Client: The target is a rhodanese domain-containing protein from Basidiomycota, and the binder is an antibody Fv. How does a binder grip a site made largely of loops, where polar groups and positive charges lie beside aromatic and aliphatic side chains?

The target sequence is: MSYRFTSPAEAAELLKSDTKTAIIDVRDSDYIGGHITGCIHSPSGSFESDVDKLVKKLKDVPVVIVHCALSQQRGPSCARRYAAAREATDSKSDQDILVLRGGFTAFQAQYKDDPALVEGWSKEIWQSTY

The starting Fv is: VH: EVQLVESGGGLVQPGGSLRLSCAASGFTLSDYFIHWVRQAPGKGLEWVASIYAQADETSYADSVKGRFTISADTSKNTAYLQMNSLRAEDTAVYYCARDEYEDDIPRMAYWGQGTLVTVSS VL: DIQMTQSPSSLSASVGDRVTITCRASQSVSILLAWYQQKPGKAPKLLIYSATSLQSGVPSRFSGSRSGTDFTLTISSLQPEDFATYYCQQLDVTTGWRYTFGQGTKVEIK

Predicted complex (target, then binder):
């Protein structure tokens, strides 16, 4: 079972659709400046110990989107771990496993003003950090 | 030890084609973004293309889109740049570079020594 | 797309001088900025990433700063080995992973 990238625009459309979509935010100490509304925060540093519980919790969810700040390393790594744990639990699953291209950094740049998509957004964090 | 070795440069006529190779050692190529960056004689650096082979993600500069194709063969741990419809302005040293992600922040930390492409009649 | 305007295009300086090089981005979007050093006939070498972070093995006389869309590389006390061409480079994560280099700044011995 593999993952693929999805764009911020495609992810936003999924989140506003009737399709159940779970967001797994794997940011660690950089989980600041807001997050995607309704996300599950599962820090990458403890992800291996938590992943089996996530697979069980999300068994009936058709789409899972994993991301970190930039989705360059932690996002793809955790998506692979999730996919492997899912395959080991249910090899017949057709759940879509996606990684958000550009992570929360890209998503907040487009959707920071939409509370259905982003909550807790902080101008001070994004002006000083990125 | 991380190493990138470019090859395949040479002299080619306008309108011709050439394939560059970037042989990687000391790491698994598909785990990283791999970049081609070129430098025309006496000029600055110009990003050309990038690939993340694990997820088949590619990106191209506008100046080469439609003419160049970046690809990877994970079994050979090698990236490629297929250059078609070559023009005189494509004459450059072509570098292969790899990102570093130690703190999840991408940066082109590793570079090969380059291969020269000359497009001339 | 995002353009990087680097200034000056060249400068002459003496050993021990404080040198400042500036890049300005054409847009204020999610930008990751790096600085590279290149000597003749050699591949570029990464100095600074994320605007202010010093790459491992780079001397502490190199520093980077940011103010809005203006980015600055500073060499606090120029050394003989610092005569080179310097490039800034941005990554725009919002438009599909597009990279842009500044045109370069040549630092020459006075």
């Amino acid at each position: 079972m593999s993952y693929r990238f999805t764009s911020p625009a495609e992810a936003a459309e999924l989140l506003k659709s009737d399709t159940k979509t779970a967001i797994i935010d794997v940011r660690d100490s950089d989980y600041i400046g807001g997050h995607i509304t309704g996300c599950i925060h599962s820090p990458s540093g403890s992800f291996e110990s938590d992943v089996d519980k996530l697979v069980k919790k999300l068994k009936d969810v058709p789409v899972v989107i994993v991301h970190c700040a930039l989705s360059q390393q932690r996002g793809p790594s955790c998506a692979r771990r999730y996919a492997a744990a899912r395959e080991a639990t249910d090899s017949k699953s057709d759940q879509d496993i996606l990684v958000l291209r550009g992570g929360f950094t890209a998503f907040q740049a487009q959707y920071k003003d939409d509370p259905a998509l982003v909550e807790g957004w902080s101008k001070e964090i994004w002006q000083s950090t990125y | 030890e991380v190493q990138l070795v470019e090859s395949g440069g040479g002299l080619v006529q306008p309108g011709g084609s050439l394939r560059l190779s970037c042989a990687a050692s000391g790491f698994t190529l598909s785990d990283y973004f791999i970049h081609w960056v070129r430098q025309a004689p006496g000029k600055g650096l110009e990003w050309v293309a990038s690939i993340y082979a694990q997820a088949d993600e590619t990106s191209y500069a506008d100046s080469v889109k439609g003419r160049f194709t970046i690809s990877a063969d994970t079994s050979k741990n090698t990236a490629y740049l297929q250059m078609n419809s070559l023009r005189a302005e494509d004459t450059a040293v072509y570098y292969c570079a790899r990102d570093e992600y130690e703190d999840d922040i991408p940066r082109m930390a590793y570079w090969g020594q380059g291969t020269l492409v000359t497009v001339s009649s | 797309d995002i353009q990087m305007t680097q200034s000056p295009s060249s400068l002459s300086a003496s050993v021990g001088d404080r040198v400042t090089i500036t890049c300005r981005a054409s847009q204020s979007v999610s930008i990751l900025l790096a600085w590279y050093q290149q000597k003749p006939g050699k591949a570029p070498k990464l100095l600074i990433y994320s605007a202010t972070s010093l790459q491992s093995g780079v001397p502490s006389r190199f520093s980077g700063s940011r103010s809005g869309t203006d980015f600055t590389l500073t060499i606090s006390s120029l050394q003989p080995e610092d005569f080179a061409t310097y490039y800034c480079q941005q990554l725009d994560v919002t438009t599909g992973w597009r990279y842009t280099f500044g045109q370069g700044t040549k630092v020459e011995i006075k």

Consultant: It has to cover the nonpolar patches while replacing the water it strips from polar groups. All structures and binding changes here are computed, with no measurement to confirm them. Numbering is sequential along each chain; H: and L: mark the binder's heavy and light chains, and target residues have no prefix. Each variant is compared with the incumbent, the best design so far.

Client: Hypothetically, would tryptophan in place of H:Phe33 make binding worse or better?

Consultant: Neither, by prediction. This CDR-H1 phenylalanine rests against Gln72, whereas the larger indole only grazes it. The starting design stays.

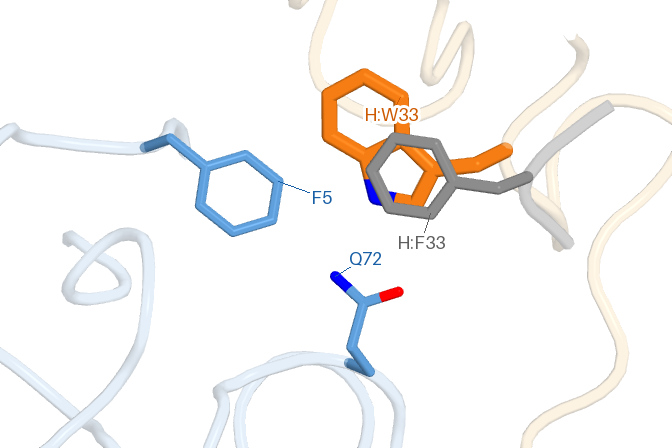
Tryptophan in place of H:Phe33 near Phe5 and Gln72, with the old side chain gray, the new one orange and target residues blue. Throughout, dashed lines are the polar contacts of just the one model drawn; some don't hold up in repeat predictions, and the text doesn't count them.

Client: Does asparagine in place of L:Val93 improve complementarity?

Consultant: No, predicted binding worsens sharply. The valine, in CDR-L3, nestles against Leu70, Thr105 and Ala106. The variant has no reliable placement, but a polar amide probably suits this largely nonpolar patch poorly.

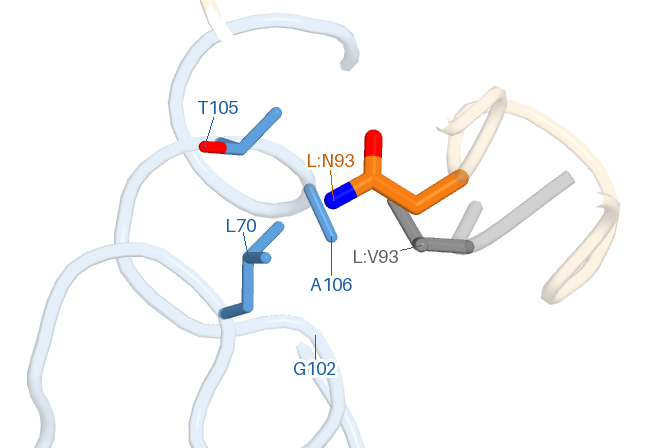
Asparagine in place of L:Val93, with Leu70, Gly102, Thr105 and Ala106.

Client: Is binding enhanced by combining tryptophan in place of H:Phe33 with glutamate in place of H:Tyr52?

Consultant: Yes, it is predicted to be enhanced, and this becomes the incumbent. In CDR-H2, the tyrosine lies against Phe5; the glutamate keeps that contact and also touches and hydrogen-bonds to Tyr3. H:Trp33 now meets Gln72 with a hydrogen bond, while H:Gln54 loses its bonds to Tyr3 and Arg80. Tryptophan alone makes little difference, so the glutamate seems to matter, by itself or in partnership.

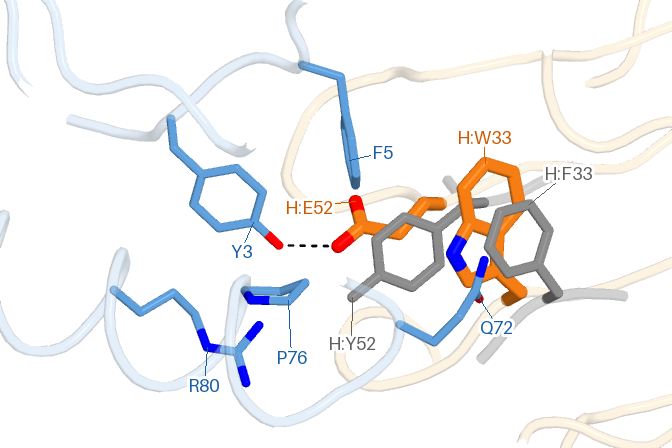
Glutamate in place of H:Tyr52 and tryptophan in place of H:Phe33, with Tyr3, Phe5, Gln72 and Arg80.

Client: Would leucine in place of H:Ala55, with arginine in place of H:Tyr101, be worse or better?

Consultant: Much worse in the prediction, with no trustworthy arrangement of the complex. The alanine fits against Tyr3 and Phe5, and the CDR-H3 tyrosine against Gln72 and Gln73. Leucine may crowd the rings, or arginine may be unwelcome on an arginine-bearing surface; the two cannot be separated.

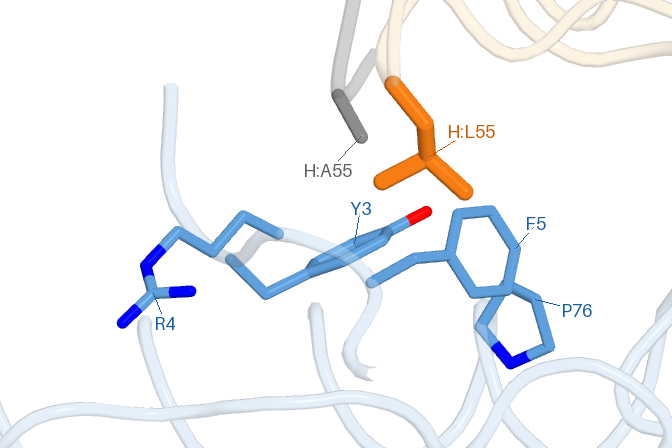
Leucine in place of H:Ala55, with Tyr3, Arg4, Phe5 and Pro76.

Client: Does leucine in place of L:Val93 improve the fit?

Consultant: No, modelled binding worsens. The incumbent's valine touches Leu70 and Thr105, but leucine keeps only Thr105. Together with the asparagine result, this suggests that compact, branched shape matters as well as nonpolar character.

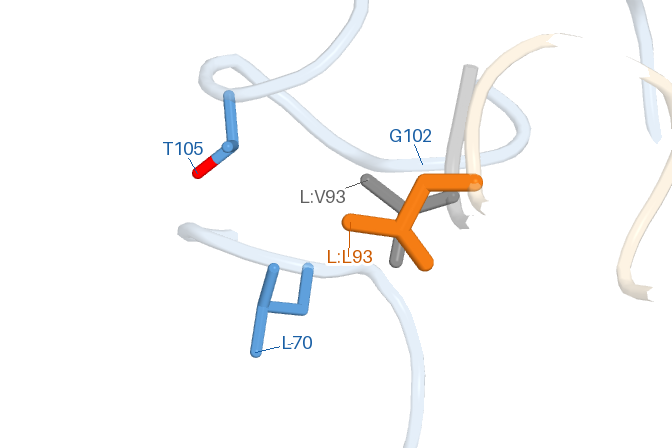
Leucine in place of L:Val93, with Leu70, Gly102 and Thr105.

Client: Is binding enhanced by arginine in place of H:Glu57?

Consultant: No, it is predicted to be greatly diminished. This CDR-H2 glutamate lies against Phe5 and forms a salt bridge with Arg101. The variant's position is uncertain, but reversing the charge plausibly turns attraction into repulsion.

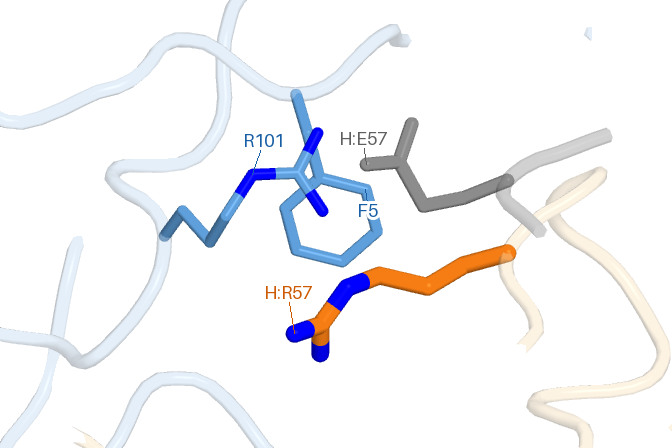
Arginine in place of H:Glu57, with Phe5 and Arg101.

Client: Would asparagine in place of H:Glu57 be worse or better?

Consultant: Far worse, as computed, again without a dependable structure. Shorter and neutral, asparagine cannot make the salt bridge. Avoiding repulsion therefore seems insufficient: Arg101 apparently wants a negative partner within reach.

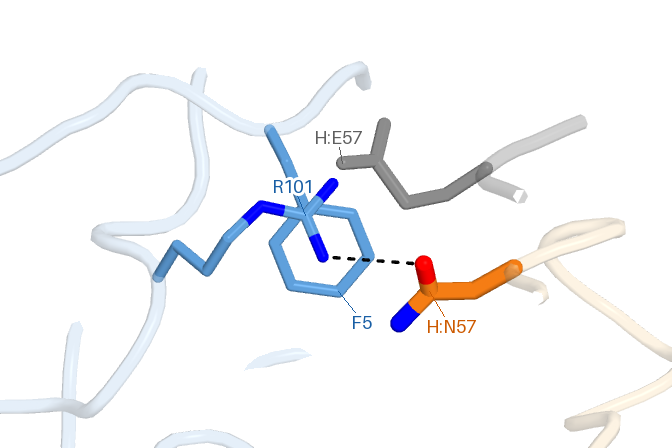
Asparagine in place of H:Glu57, with Phe5 and Arg101.

Client: Does arginine in place of H:Glu52, with tyrosine in place of H:Ala55, improve complementarity?

Consultant: No, predicted binding worsens greatly, and the complex cannot be placed with confidence. Both original residues touch Tyr3 and Phe5, and the glutamate hydrogen-bonds to Tyr3. Crowding and charge reversal are both plausible causes. Like the leucine variant, this one enlarges H:Ala55, but neither does so in isolation.

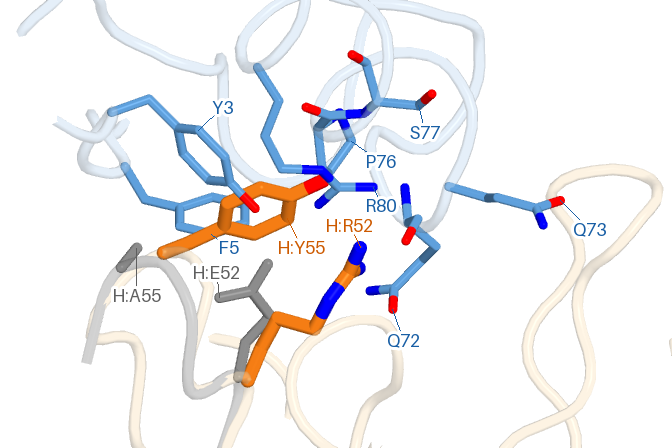
Arginine in place of H:Glu52 and tyrosine in place of H:Ala55, laid onto the earlier design's pose, with Tyr3, Phe5, Gln72 and Arg80.

Client: Is binding enhanced by asparagine in place of H:Asp99?

Consultant: Yes, the prediction is enhanced binding, so the replacement is kept. The CDR-H3 aspartate hardly reaches Gln72, whereas asparagine hydrogen-bonds to it. H:Trp33 gives up its own bond to Gln72, and H:Asp104 gains contact there. An amide can donate as well as accept, and probably costs less to bury than a carboxylate.

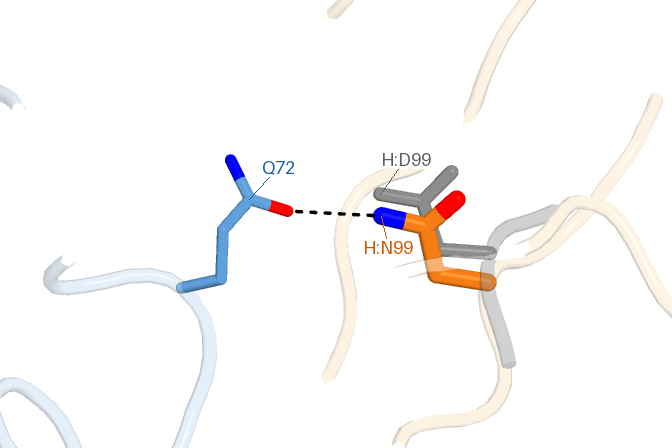
Asparagine in place of H:Asp99, with Gln72.

Client: Would threonine in place of H:Asp104 make binding worse or better?

Consultant: Much worse, by prediction, leaving no credible binding geometry. This CDR-H3 aspartate sits against Cys68, Leu70 and Gln72 and hydrogen-bonds to the backbone from Leu70 through Arg74. Such a run of backbone NH groups can cradle an anion, which threonine's hydroxyl probably cannot imitate.

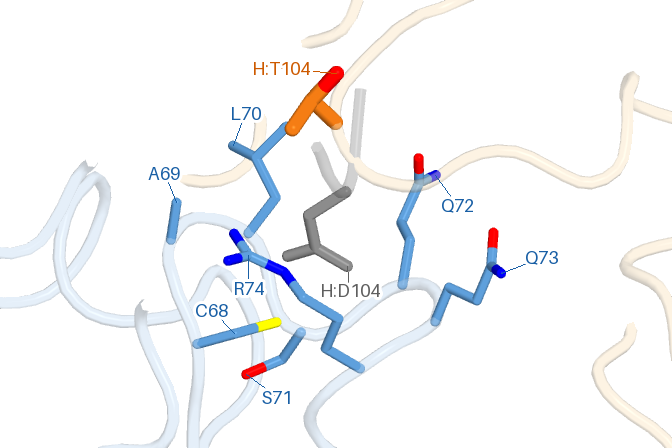
Threonine in place of H:Asp104, with the loop from Cys68 to Arg74.

Client: Does asparagine in place of H:Asp104 improve complementarity?

Consultant: No, computed binding again worsens sharply, with no settled arrangement. Asparagine nearly matches aspartate's shape, but loses the charge and trades an acceptor oxygen for a donor. The loop appears to need the carboxylate itself.

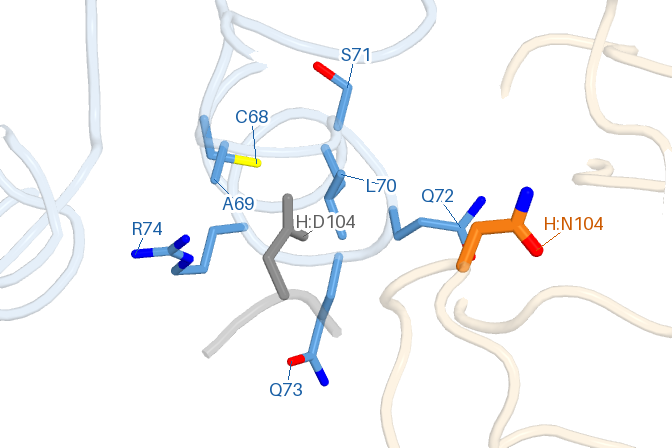
Asparagine in place of H:Asp104, laid onto the earlier design's pose, with the loop from Cys68 to Arg74.

Client: Is binding enhanced by tyrosine in place of L:Trp97?

Consultant: Yes, greatly enhanced in the prediction, giving a new incumbent. Both rings, in CDR-L3, contact Phe5, Gln72, Arg101 and Gly102, but tyrosine adds hydrogen bonds to the backbone of Leu70, Ser71 and Gly102. H:Trp33 also gains contact with Gln72, and L:Val93 with Gly102 and Thr105. The hydroxyl probably satisfies backbone groups that the indole cannot.

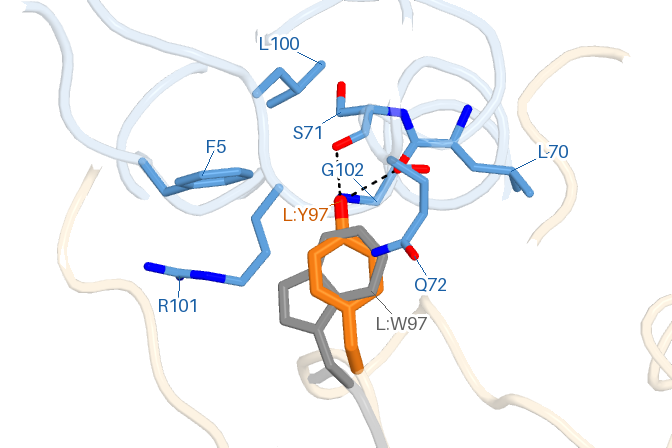
Tyrosine in place of L:Trp97, with Phe5, Leu70, Ser71, Gln72, Arg101 and Gly102.

Client: Would serine in place of L:Thr94 be worse or better?

Consultant: Neither; predicted binding is about the same, and the incumbent stays. This CDR-L3 threonine only brushes Ala106 and Ala109, and serine makes no lasting contact. The methyl group seems to contribute little.

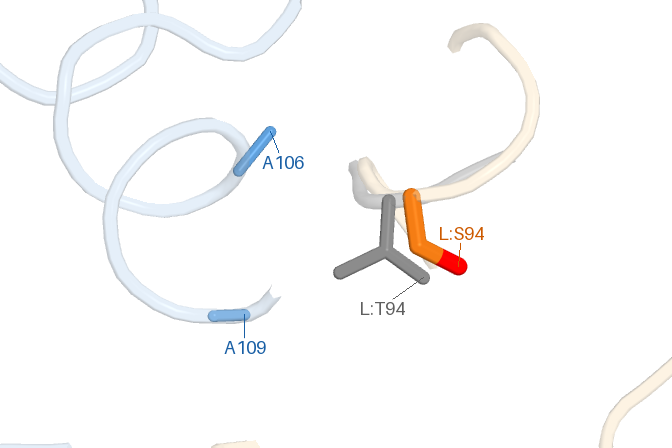
Serine in place of L:Thr94, with Ala106 and Ala109.

Client: Does leucine in place of L:Tyr97 improve complementarity?

Consultant: No, modelled binding worsens. Leucine loses the backbone hydrogen bonds and the ring's contacts, retaining just a light touch on Gln72. H:Trp33 and H:Asn99 let go of Gln72, and L:Val93 of Gly102, although H:Asp104 gains a salt bridge with Arg74. Compared with both tryptophan and leucine, tyrosine seems to benefit from combining a ring with a hydroxyl.

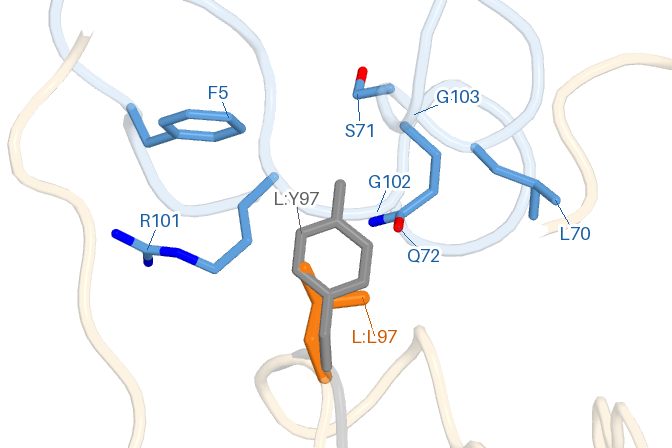
Leucine in place of L:Tyr97, with Phe5, Leu70, Ser71, Gln72, Arg101 and Gly102.

Client: Which design is best overall?

Consultant: The one carrying H:Trp33, H:Glu52, H:Asn99 and L:Tyr97. It is predicted to bind far better than the start, with a confidently modelled interface.

Its sequence is: VH: EVQLVESGGGLVQPGGSLRLSCAASGFTLSDYWIHWVRQAPGKGLEWVASIEAQADETSYADSVKGRFTISADTSKNTAYLQMNSLRAEDTAVYYCARNEYEDDIPRMAYWGQGTLVTVSS VL: DIQMTQSPSSLSASVGDRVTITCRASQSVSILLAWYQQKPGKAPKLLIYSATSLQSGVPSRFSGSRSGTDFTLTISSLQPEDFATYYCQQLDVTTGYRYTFGQGTKVEIK

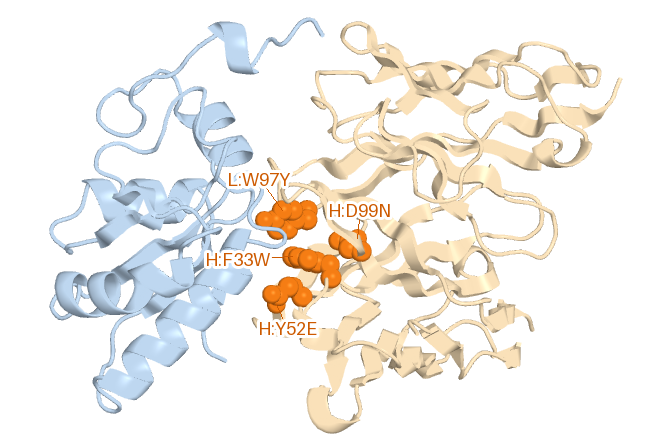
The whole final complex, with the target pale blue, the binder pale orange and side chains that differ from the start as orange spheres.

Client: What does this target want from a binder?

Consultant: The predictions favor a carboxylate at H:Asp104 for the Leu70 to Arg74 backbone, and another at H:Glu57 for Arg101. They favor an aromatic ring with a hydroxyl at L:Tyr97, a compact nonpolar side chain at L:Val93, and a neutral amide at H:Asn99 facing Gln72. H:Glu52 suits Tyr3, at least alongside H:Trp33, while L:Thr94 tolerates serine. They argue against removing either anchoring charge, lengthening L:Val93 or making it polar, and giving up the ring of L:Tyr97. Bulk at H:Ala55 and arginine in place of H:Glu52 or H:Tyr101 also look risky, though that evidence comes only from paired replacements.